The surface this binder covers is a strand-and-loop face of an Imm8 family immunity protein from Saccharibacillus, with one helical tryptophan at its margin. It is rich in acidic side chains, and a tail with aromatic residues lies beside them. The binder is a 73-residue minibinder. Everything below, structures and effects alike, is computed by modelling the complex and judging its interface; nothing has been measured.

Target sequence: MLKPELQSFTVAQESCGEEADDFLIQIELDIGAESMQGSETFVIDVISPTRLEKTLELNETEFGRGMLITRNYDVSRVRSSIQKRLQTCSGETWAEIASNLSKYFRWEYD

Starting binder sequence: VIYTAEEYRERKKRASDLAKSNDPASIREAIRIYVELAESVAEGRRLGPLPPGKPLIFLERRIARALRRLAAA

Computed backbone of the complex, before any changes:
Amino acid sequence: MLKPELQSFTVAQESCGEEADDFLIQIELDIGAESMQGSETFVIDVISPTRLEKTLELNETEFGRGMLITRNYDVSRVRSSIQKRLQTCSGETWAEIASNLSKYFRWEYD
Amino acid sequence: VIYTAEEYRERKKRASDLAKSNDPASIREAIRIYVELAESVAEGRRLGPLPPGKPLIFLERRIARALRRLAAA
Repeated sequence: MLKPELQSFTVAQESCGEEADDFLIQIELDIGAESMQGSETFVIDVISPTRLEKTLELNETEFGRGMLITRNYDVSRVRSSIQKRLQTCSGETWAEIASNLSKYFRWEYD
Repeated sequence: VIYTAEEYRERKKRASDLAKSNDPASIREAIRIYVELAESVAEGRRLGPLPPGKPLIFLERRIARALRRLAAA
């Protein structure tokens, strides 16, 4: 059973409002497994409830895949939450792991 | 040149490690590799259908970040 490994965590974009609870921060994740060289890239949007509400005012509805909804942007907590999710995405092959990760993160090959 | 999945990942990892350096030469080399990867993806799409996905968008973002770091140095 192979486990995903987080090899890189990069803030790709930040969209922050005037209030501390108004943010949308895009995180790029390079994720691999112990049996492979390198990684593949996944993306997750870290979004506050306040920012999500503003988005819904424009779009009315939104699907939740690829979002980590959090009241406060705390990088350590965000990283820990992502790491915990990764632990649920093991598989026998990288293809299986990537398929499981795609349920929560936006895969570069999606 | 169309890279295999393994070659692509290896080159992307090397570029990522170089891009984290504070050394401008290393950052320039990372950009060169990312451009080669982007050309490989574009060539693969021109010659035939590729799997769905957005690797060009992610590569473009990495190139832009690296260029901003060089400009700030």

On the target, Glu28 and Asp30 sit on strands, as do Glu40 and Thr41. Met36 to Ser39 form one loop, and Trp107 to Asp110 form the tail. The binder meets them with helix 1 and helix 3, joined in part by a loop around residues 47 to 50. The starting design is the first parent, and each variant is compared with the parent of its moment.

### Variant 1: p.Arg62Ala

Arg62 sits on binder helix 3, where it forms salt bridges with target Glu28 and Asp30 and a hydrogen bond to Thr41. What happens when alanine replaces it?

Prediction: the variant is predicted to bind more weakly, and the parent stays. The model gives no dependable position for Ala62, so new contacts can't be read. The likely reason is charge: alanine has nothing to offer two acidic residues.

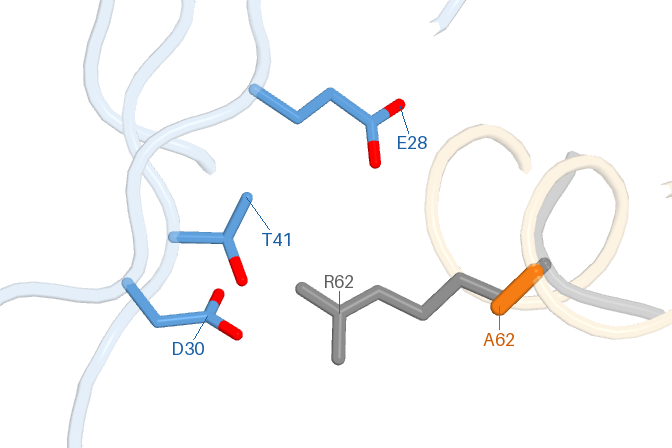
Close-up of p.Arg62Ala, with the old side chain in gray, the new one in orange and target residues Glu28, Asp30 and Thr41 in blue. The close-ups each come from a single predicted structure, whose polar contacts are dashed; the discussion ignores those that don't recur across predictions.

### Variant 2: p.Pro55Arg

Pro55, near the start of helix 3, rests against target Tyr109. Does arginine do more here?

Prediction: affinity is predicted to rise, and p.Pro55Arg is carried into the new parent. Arg55 still lies against Tyr109, now also contacts Glu108, and forms a backbone-to-backbone hydrogen bond with Glu108. Elsewhere, binder Lys13 loses its contact with Gly38. A positive side chain beside an acidic one probably helps.

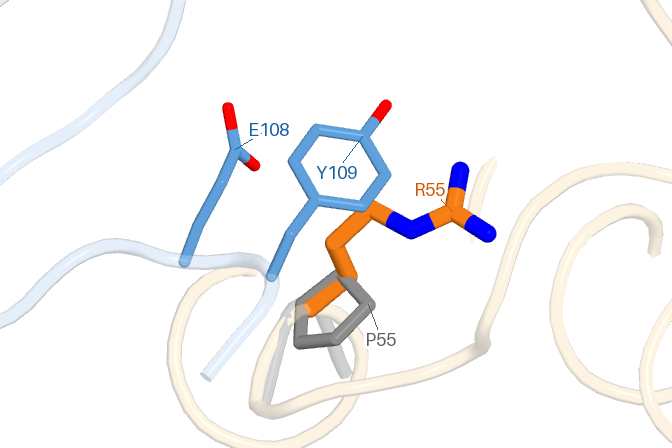
Close-up of p.Pro55Arg beside target residues Glu108 and Tyr109.

### Variant 3: p.Arg9Lys with p.Arg55Tyr

Arg9, on helix 1, touches target Met36, Gly38, Ser39 and Glu40, with a salt bridge to Glu40 and a side-chain hydrogen bond to the backbone of Gln37. Arg55 has the Glu108 and Tyr109 contacts just described. Can lysine and tyrosine take over?

Prediction: this pair is expected to hurt badly, so the parent is unchanged. Neither new residue is placed reliably. Tyrosine removes the positive charge near Glu108, which may contribute, but the two mutations can't be separated.

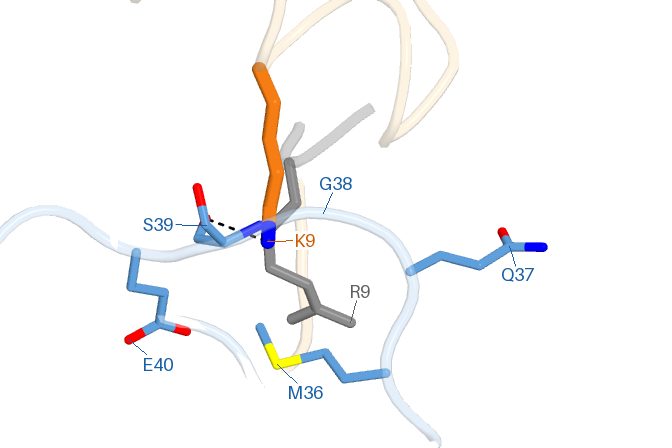
Close-up of the p.Arg9Lys site, with target residues Met36, Gln37, Gly38, Ser39 and Glu40.

### Variant 4: p.Phe58Asn with p.Arg62Asn

Phe58 sits on helix 3 against target Thr41, Val43 and Glu108. Its neighbour Arg62 holds Glu28, Asp30 and Thr41. Would two asparagines, small and polar, serve as well?

Prediction: the double variant is predicted to bind far more weakly, and the parent stays. The model is not sure enough of either asparagine to show what it touches. The pair gives up an aromatic surface and a positive charge together, a plausible cause, though the shares are unknown.

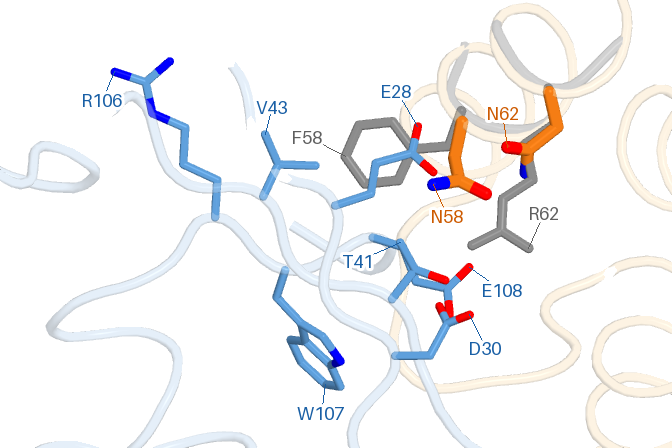
Close-up of p.Phe58Asn and p.Arg62Asn, laid onto the earlier design's pose, with target residues Glu28, Asp30, Thr41, Val43, Arg106, Trp107 and Glu108.

### Variant 5: p.Leu47Val

Leu47 lies in the binder loop before helix 3 and has no lasting contact with the target. Does trimming it to valine matter?

Prediction: predicted affinity falls sharply, and the parent keeps Leu47. Val47 has no trustworthy placement. Since the old side chain wasn't touching the target, the contacts don't explain the size of this drop.

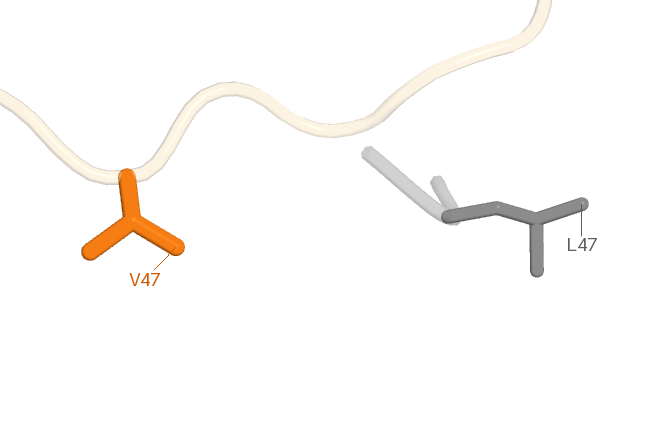
Close-up of p.Leu47Val, laid onto the earlier design's pose, where no target residue is close enough to be drawn.

### Variant 6: p.Pro49Gly with p.Leu50Met

Both residues are in that same loop. Pro49 has no steady target contact, and Leu50 only grazes Tyr109. What do glycine and methionine change?

Prediction: the pair is expected to help, and both mutations join the parent. Met50 now lies firmly against Tyr109, while Gly49 still makes no steady contact. Methionine's long, nonpolar side chain probably suits the aromatic ring, but glycine's part in the gain can't be ruled out.

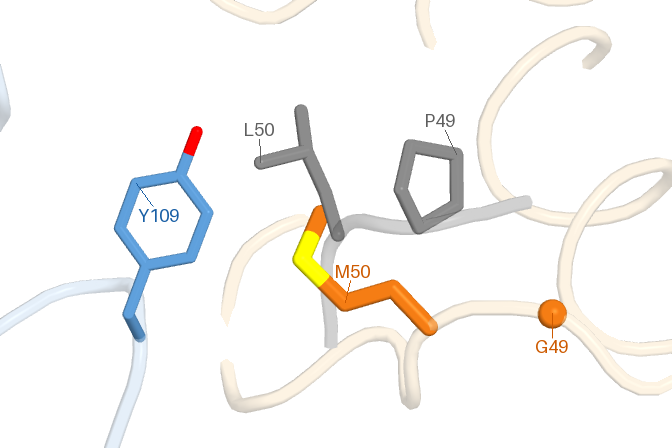
Close-up of p.Pro49Gly and p.Leu50Met near target residue Tyr109.

### Variant 7: p.Arg9Lys with p.Lys12Arg

Helix 1 gets a swap of one basic residue for another at two places. Arg9 has its contacts along Met36 to Glu40; Lys12 forms a hydrogen bond to target Thr41 and a salt bridge with Glu108. Is positive charge alone enough?

Prediction: apparently not, as this variant is predicted to bind far more weakly. The parent stands. Neither new side chain settles in the model. Charge is conserved at both sites, so the shapes of the side chains may matter, but the contacts can't show which swap does the damage.

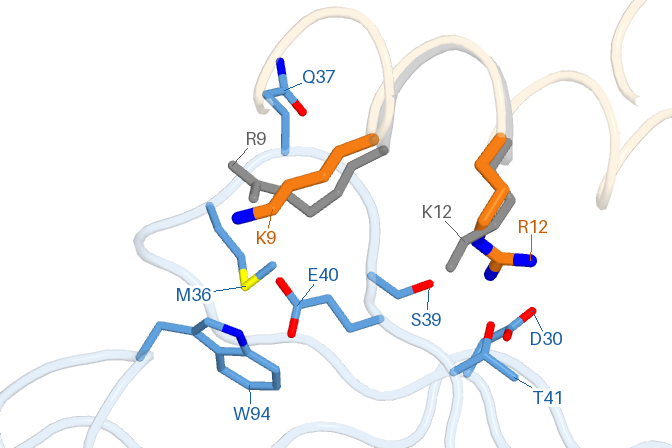
Close-up of p.Arg9Lys and p.Lys12Arg, laid onto the earlier design's pose, with target residues Asp30, Met36, Gln37, Ser39, Glu40, Thr41 and Trp94.

### Variant 8: p.Phe58Asn

Here the Phe58 mutation stands alone, with Arg62 intact. Phe58 still covers target Thr41, Val43 and Glu108. Can asparagine replace it now?

Prediction: the variant is expected to bind more weakly, so Phe58 remains in the parent. Asn58 forms a hydrogen bond to Glu28, and binder Lys54 gains a salt bridge with Asp110. Against that, Lys54 and Arg55 both lose their backbone hydrogen bonds with Glu108. The new polar contacts probably don't make up for the lost aromatic surface.

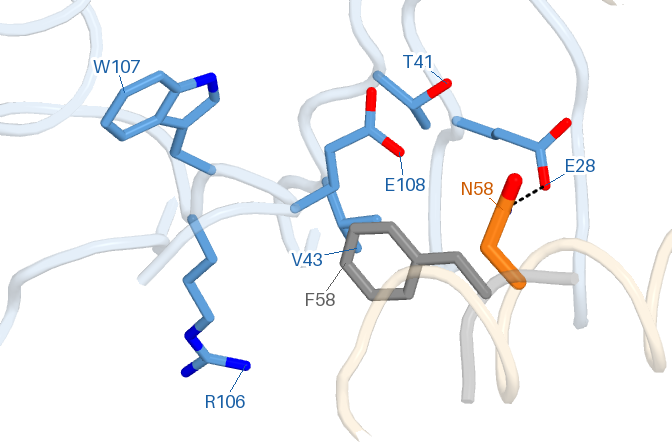
Close-up of p.Phe58Asn with target residues Glu28, Thr41, Val43, Arg106, Trp107 and Glu108.

### Variant 9: p.Arg9Trp with p.Phe58Met

Arg9 engages the Met36 to Glu40 stretch, including the salt bridge with Glu40, and Phe58 covers Thr41, Val43 and Glu108. What if the first becomes a large aromatic and the second a flexible nonpolar residue?

Prediction: a steep loss of affinity is predicted, and the parent is kept. No reliable contacts appear for Trp9 or Met58. Tryptophan can't replace arginine's charge opposite Glu40, one likely factor, though either mutation could be responsible.

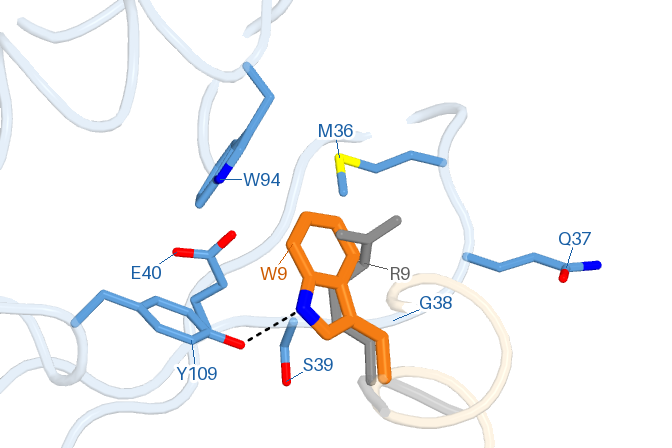
Close-up of the p.Arg9Trp site, with target residues Met36, Gln37, Gly38, Ser39, Glu40, Trp94 and Tyr109.

### Variant 10: p.Lys12Gln

Lys12 links helix 1 to target Thr41 by a hydrogen bond and to Glu108 by a salt bridge. Glutamine is polar but neutral. Is that sufficient?

Prediction: p.Lys12Gln is expected to hurt severely, and Lys12 stays in the parent. Gln12 has no confident placement. The loss of positive charge opposite Glu108 is the likeliest reason.

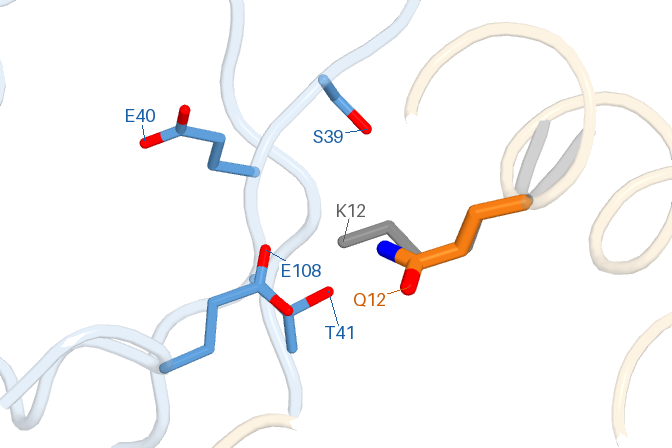
Close-up of p.Lys12Gln, laid onto the earlier design's pose, with target residues Ser39, Glu40, Thr41 and Glu108.

### Variant 11: p.Arg62Val

Arg62 is tested again, still bridging target Glu28 and Asp30 and bonded to Thr41. Could a branched nonpolar residue work where alanine was tried before?

Prediction: predicted binding is far weaker, and the parent holds. Val62 can't be placed with confidence. Like alanine, valine is uncharged and can't answer the two acids, which probably accounts for at least part of the loss.

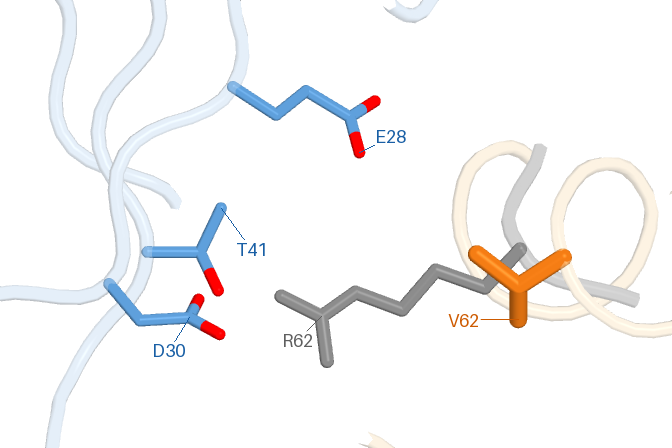
Close-up of p.Arg62Val with target residues Glu28, Asp30 and Thr41.

### Variant 12: p.Arg62Tyr with p.Arg68Val

Tyrosine brings size and a hydroxyl group to position 62, in place of the arginine that pairs with Glu28 and Asp30. Further along helix 3, Arg68 makes only marginal contact with target Ala12 and becomes valine. Does the bulkier residue fare better?

Prediction: the pair is predicted to bind much more weakly, leaving the parent as it was. Neither replacement has dependable contacts. Tyrosine is polar but normally uncharged, so the missing salt bridges may again be the problem; a contribution from position 68 remains possible.

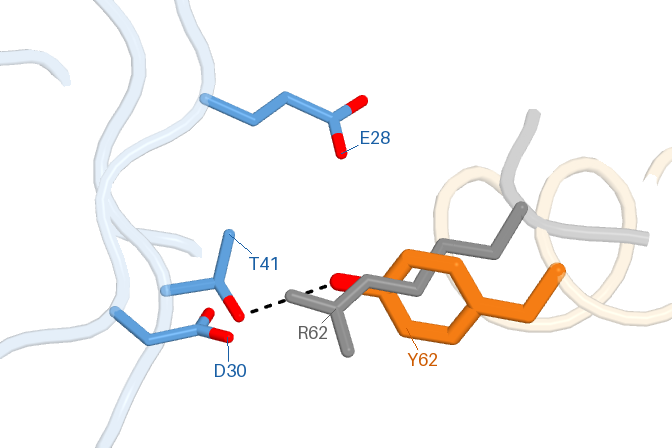
Close-up of the p.Arg62Tyr site with target residues Glu28, Asp30 and Thr41.

### Variant 13: p.Arg65Phe

Arg65, about one helical turn after Arg62, forms a salt bridge with target Glu28. What does an aromatic side chain do there?

Prediction: affinity is predicted to fall a long way, and Arg65 stays. Phe65 makes no steady contact with the target. A nonpolar ring can't replace the charge pairing with Glu28, which is probably what costs the variant.

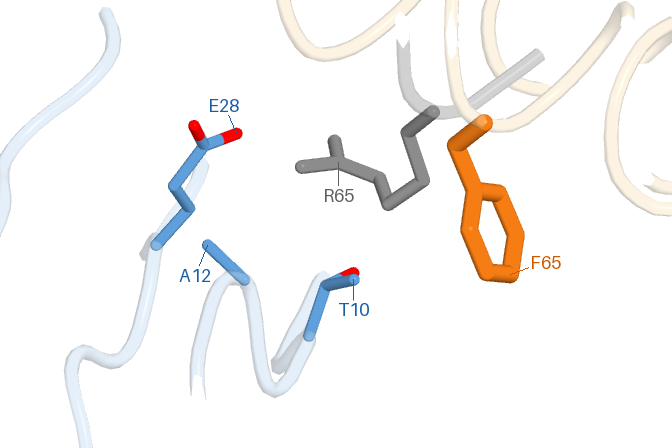
Close-up of p.Arg65Phe with target residues Thr10, Ala12 and Glu28.

### Variant 14: p.Arg61Lys

Arg61 is also on helix 3, with only a faint contact to target Gln26. Is lysine, equally positive, a harmless exchange?

Prediction: no, it is expected to hurt greatly, and the parent keeps Arg61. Lys61 is not modelled confidently. With the charge conserved and so little contact to lose, the size of this effect is unexplained.

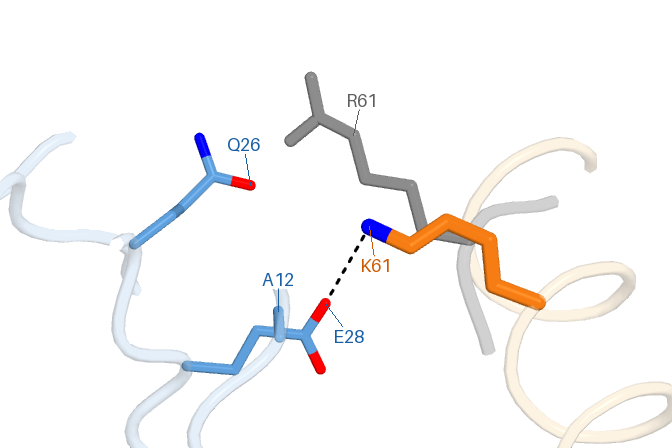
Close-up of p.Arg61Lys with target residues Ala12, Gln26 and Glu28.

### Variant 15: p.Arg55Pro

This mutation puts the starting residue back at position 55, now in a binder with Gly49 and Met50. Arg55 contacts target Glu108 and Tyr109 and has a backbone hydrogen bond with Glu108. Is it still needed?

Prediction: the variant is predicted to bind far more weakly, so Arg55 remains. Pro55 has no trustworthy contacts in this model. Losing the positive charge near Glu108 is a reasonable explanation.

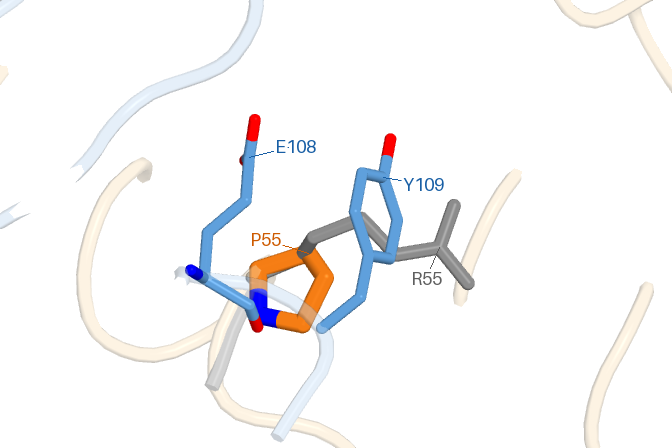
Close-up of p.Arg55Pro with target residues Glu108 and Tyr109.

### Variant 16: p.Lys54Leu with p.Arg55Ser

Lys54 and Arg55 open helix 3. Both form backbone hydrogen bonds with target Glu108 and lie against it, and Arg55 also reaches Tyr109. What survives if both lose their charge?

Prediction: weaker binding is predicted, and the parent is retained. Leu54 keeps the same contacts. Ser55 keeps its backbone bond and adds a side-chain hydrogen bond to the backbone of Glu108, but no longer covers Tyr109. Two positive charges near Glu108 are gone, which may outweigh the added bond; the shares can't be divided.

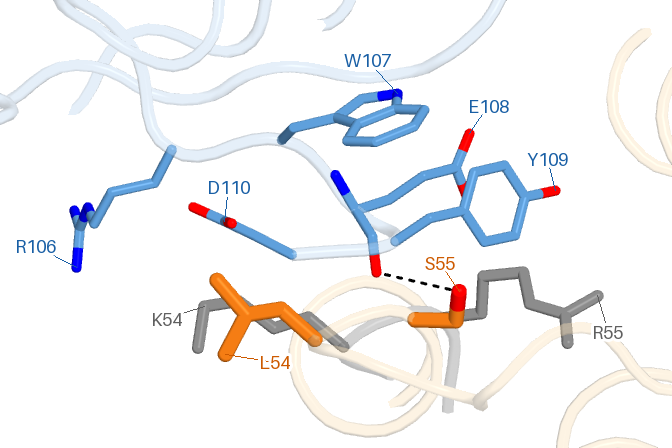
Close-up of p.Lys54Leu and p.Arg55Ser with target residues Arg106, Trp107, Glu108, Tyr109 and Asp110.

### Variant 17: p.Leu47Val

The valine mutation returns, this time in a parent whose loop carries Gly49 and Met50. Leu47 still has no steady target contact. Does the new setting change the answer?

Prediction: it does, with the variant predicted to bind more tightly, and Val47 enters the parent. The binder shifts on the target, and Val47 now touches Tyr109. So do binder Tyr8 and Arg9, and Arg9 also meets Trp107 while giving up Met36, Gln37 and Gly38. More contact around the aromatic tail probably helps. Why the earlier attempt failed is not settled, though the altered loop may matter.

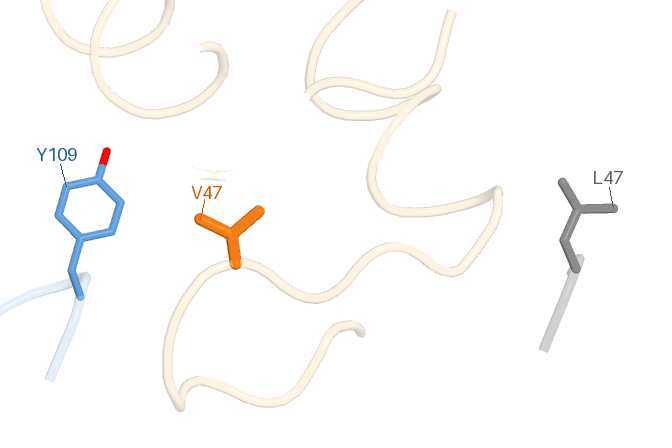
Close-up of p.Leu47Val, with the old binder laid onto the new pose, and target residue Tyr109.

### Variant 18: p.Lys13Arg with p.Arg68Leu

Lys13, on helix 1, lies along target Met36, Gln37, Gly38 and Ser39. Arg68, on helix 3, has no steady contact. What do arginine and leucine bring?

Prediction: the two together are expected to help, and both are carried forward. Arg13 contacts Met36, Ser39 and Glu40 and forms a salt bridge with Glu40. Leu68 remains out of contact. Elsewhere, Arg55 gains a salt bridge with Glu108, and Arg61 loses a hydrogen bond to target Gln13. The added charge pairing is the likely benefit, but leucine's role is unresolved.

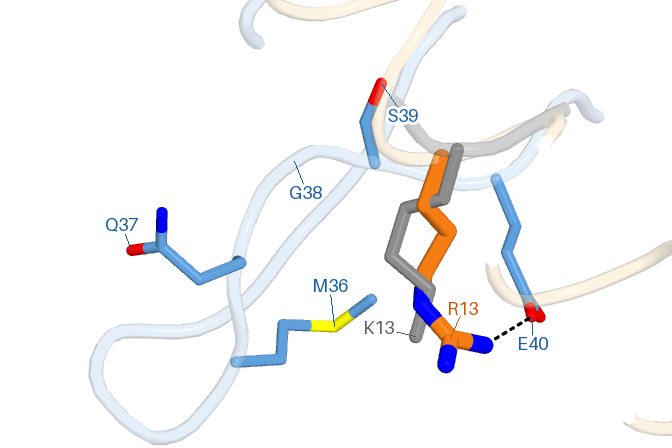
Close-up of the p.Lys13Arg site with target residues Met36, Gln37, Gly38, Ser39 and Glu40.

### The best design overall

The last parent is the best of the series. It differs from the starting design by p.Lys13Arg, p.Leu47Val, p.Pro49Gly, p.Leu50Met, p.Pro55Arg and p.Arg68Leu, and is predicted to bind far more tightly.

Final binder sequence: VIYTAEEYRERKRRASDLAKSNDPASIREAIRIYVELAESVAEGRRVGGMPPGKRLIFLERRIARALLRLAAA

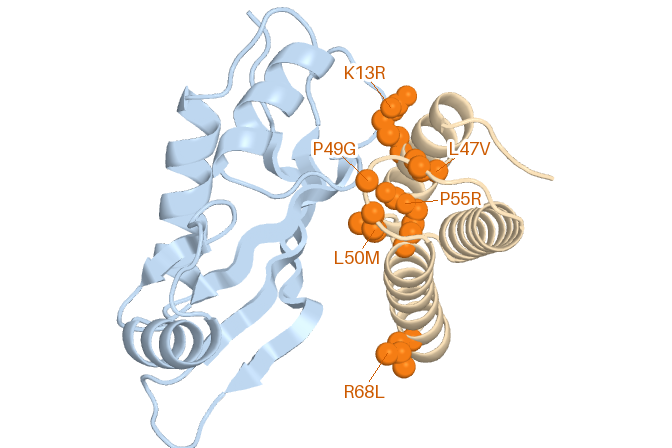
The whole final complex, with the target in pale blue, the binder in pale orange and the side chains that differ from the start as orange spheres.

### What this target wants from a binder

The predictions favor positive side chains set against the target's acidic residues. Arg62 is the clearest case: it pairs with Glu28 and Asp30, and alanine and valine each weaken predicted binding on their own. Arg65 supports it at Glu28, where phenylalanine is predicted to do much worse. On helix 1, Lys12 pairs with Glu108, and neutral glutamine is a poor substitute. Arginine at 13 adds a pairing with Glu40, though its gain came together with a change at 68.

Position 55 favors arginine over proline, in two different parents. Position 58 favors an aromatic: asparagine loses there even alone, while methionine was tested only alongside another mutation. Around Tyr109, the predictions favor nonpolar contact from the loop, with Met50 and Val47, but valine helped only after the loop had changed, and methionine arrived with Gly49.

Avoid neutral replacements opposite the acids, and don't assume that one basic residue can stand in for another. Lysine at 61 was costly for reasons the contacts don't show, and lysine at 9 appeared only in losing pairs. A mutation predicted to hurt in one parent may merit another try when its surroundings change.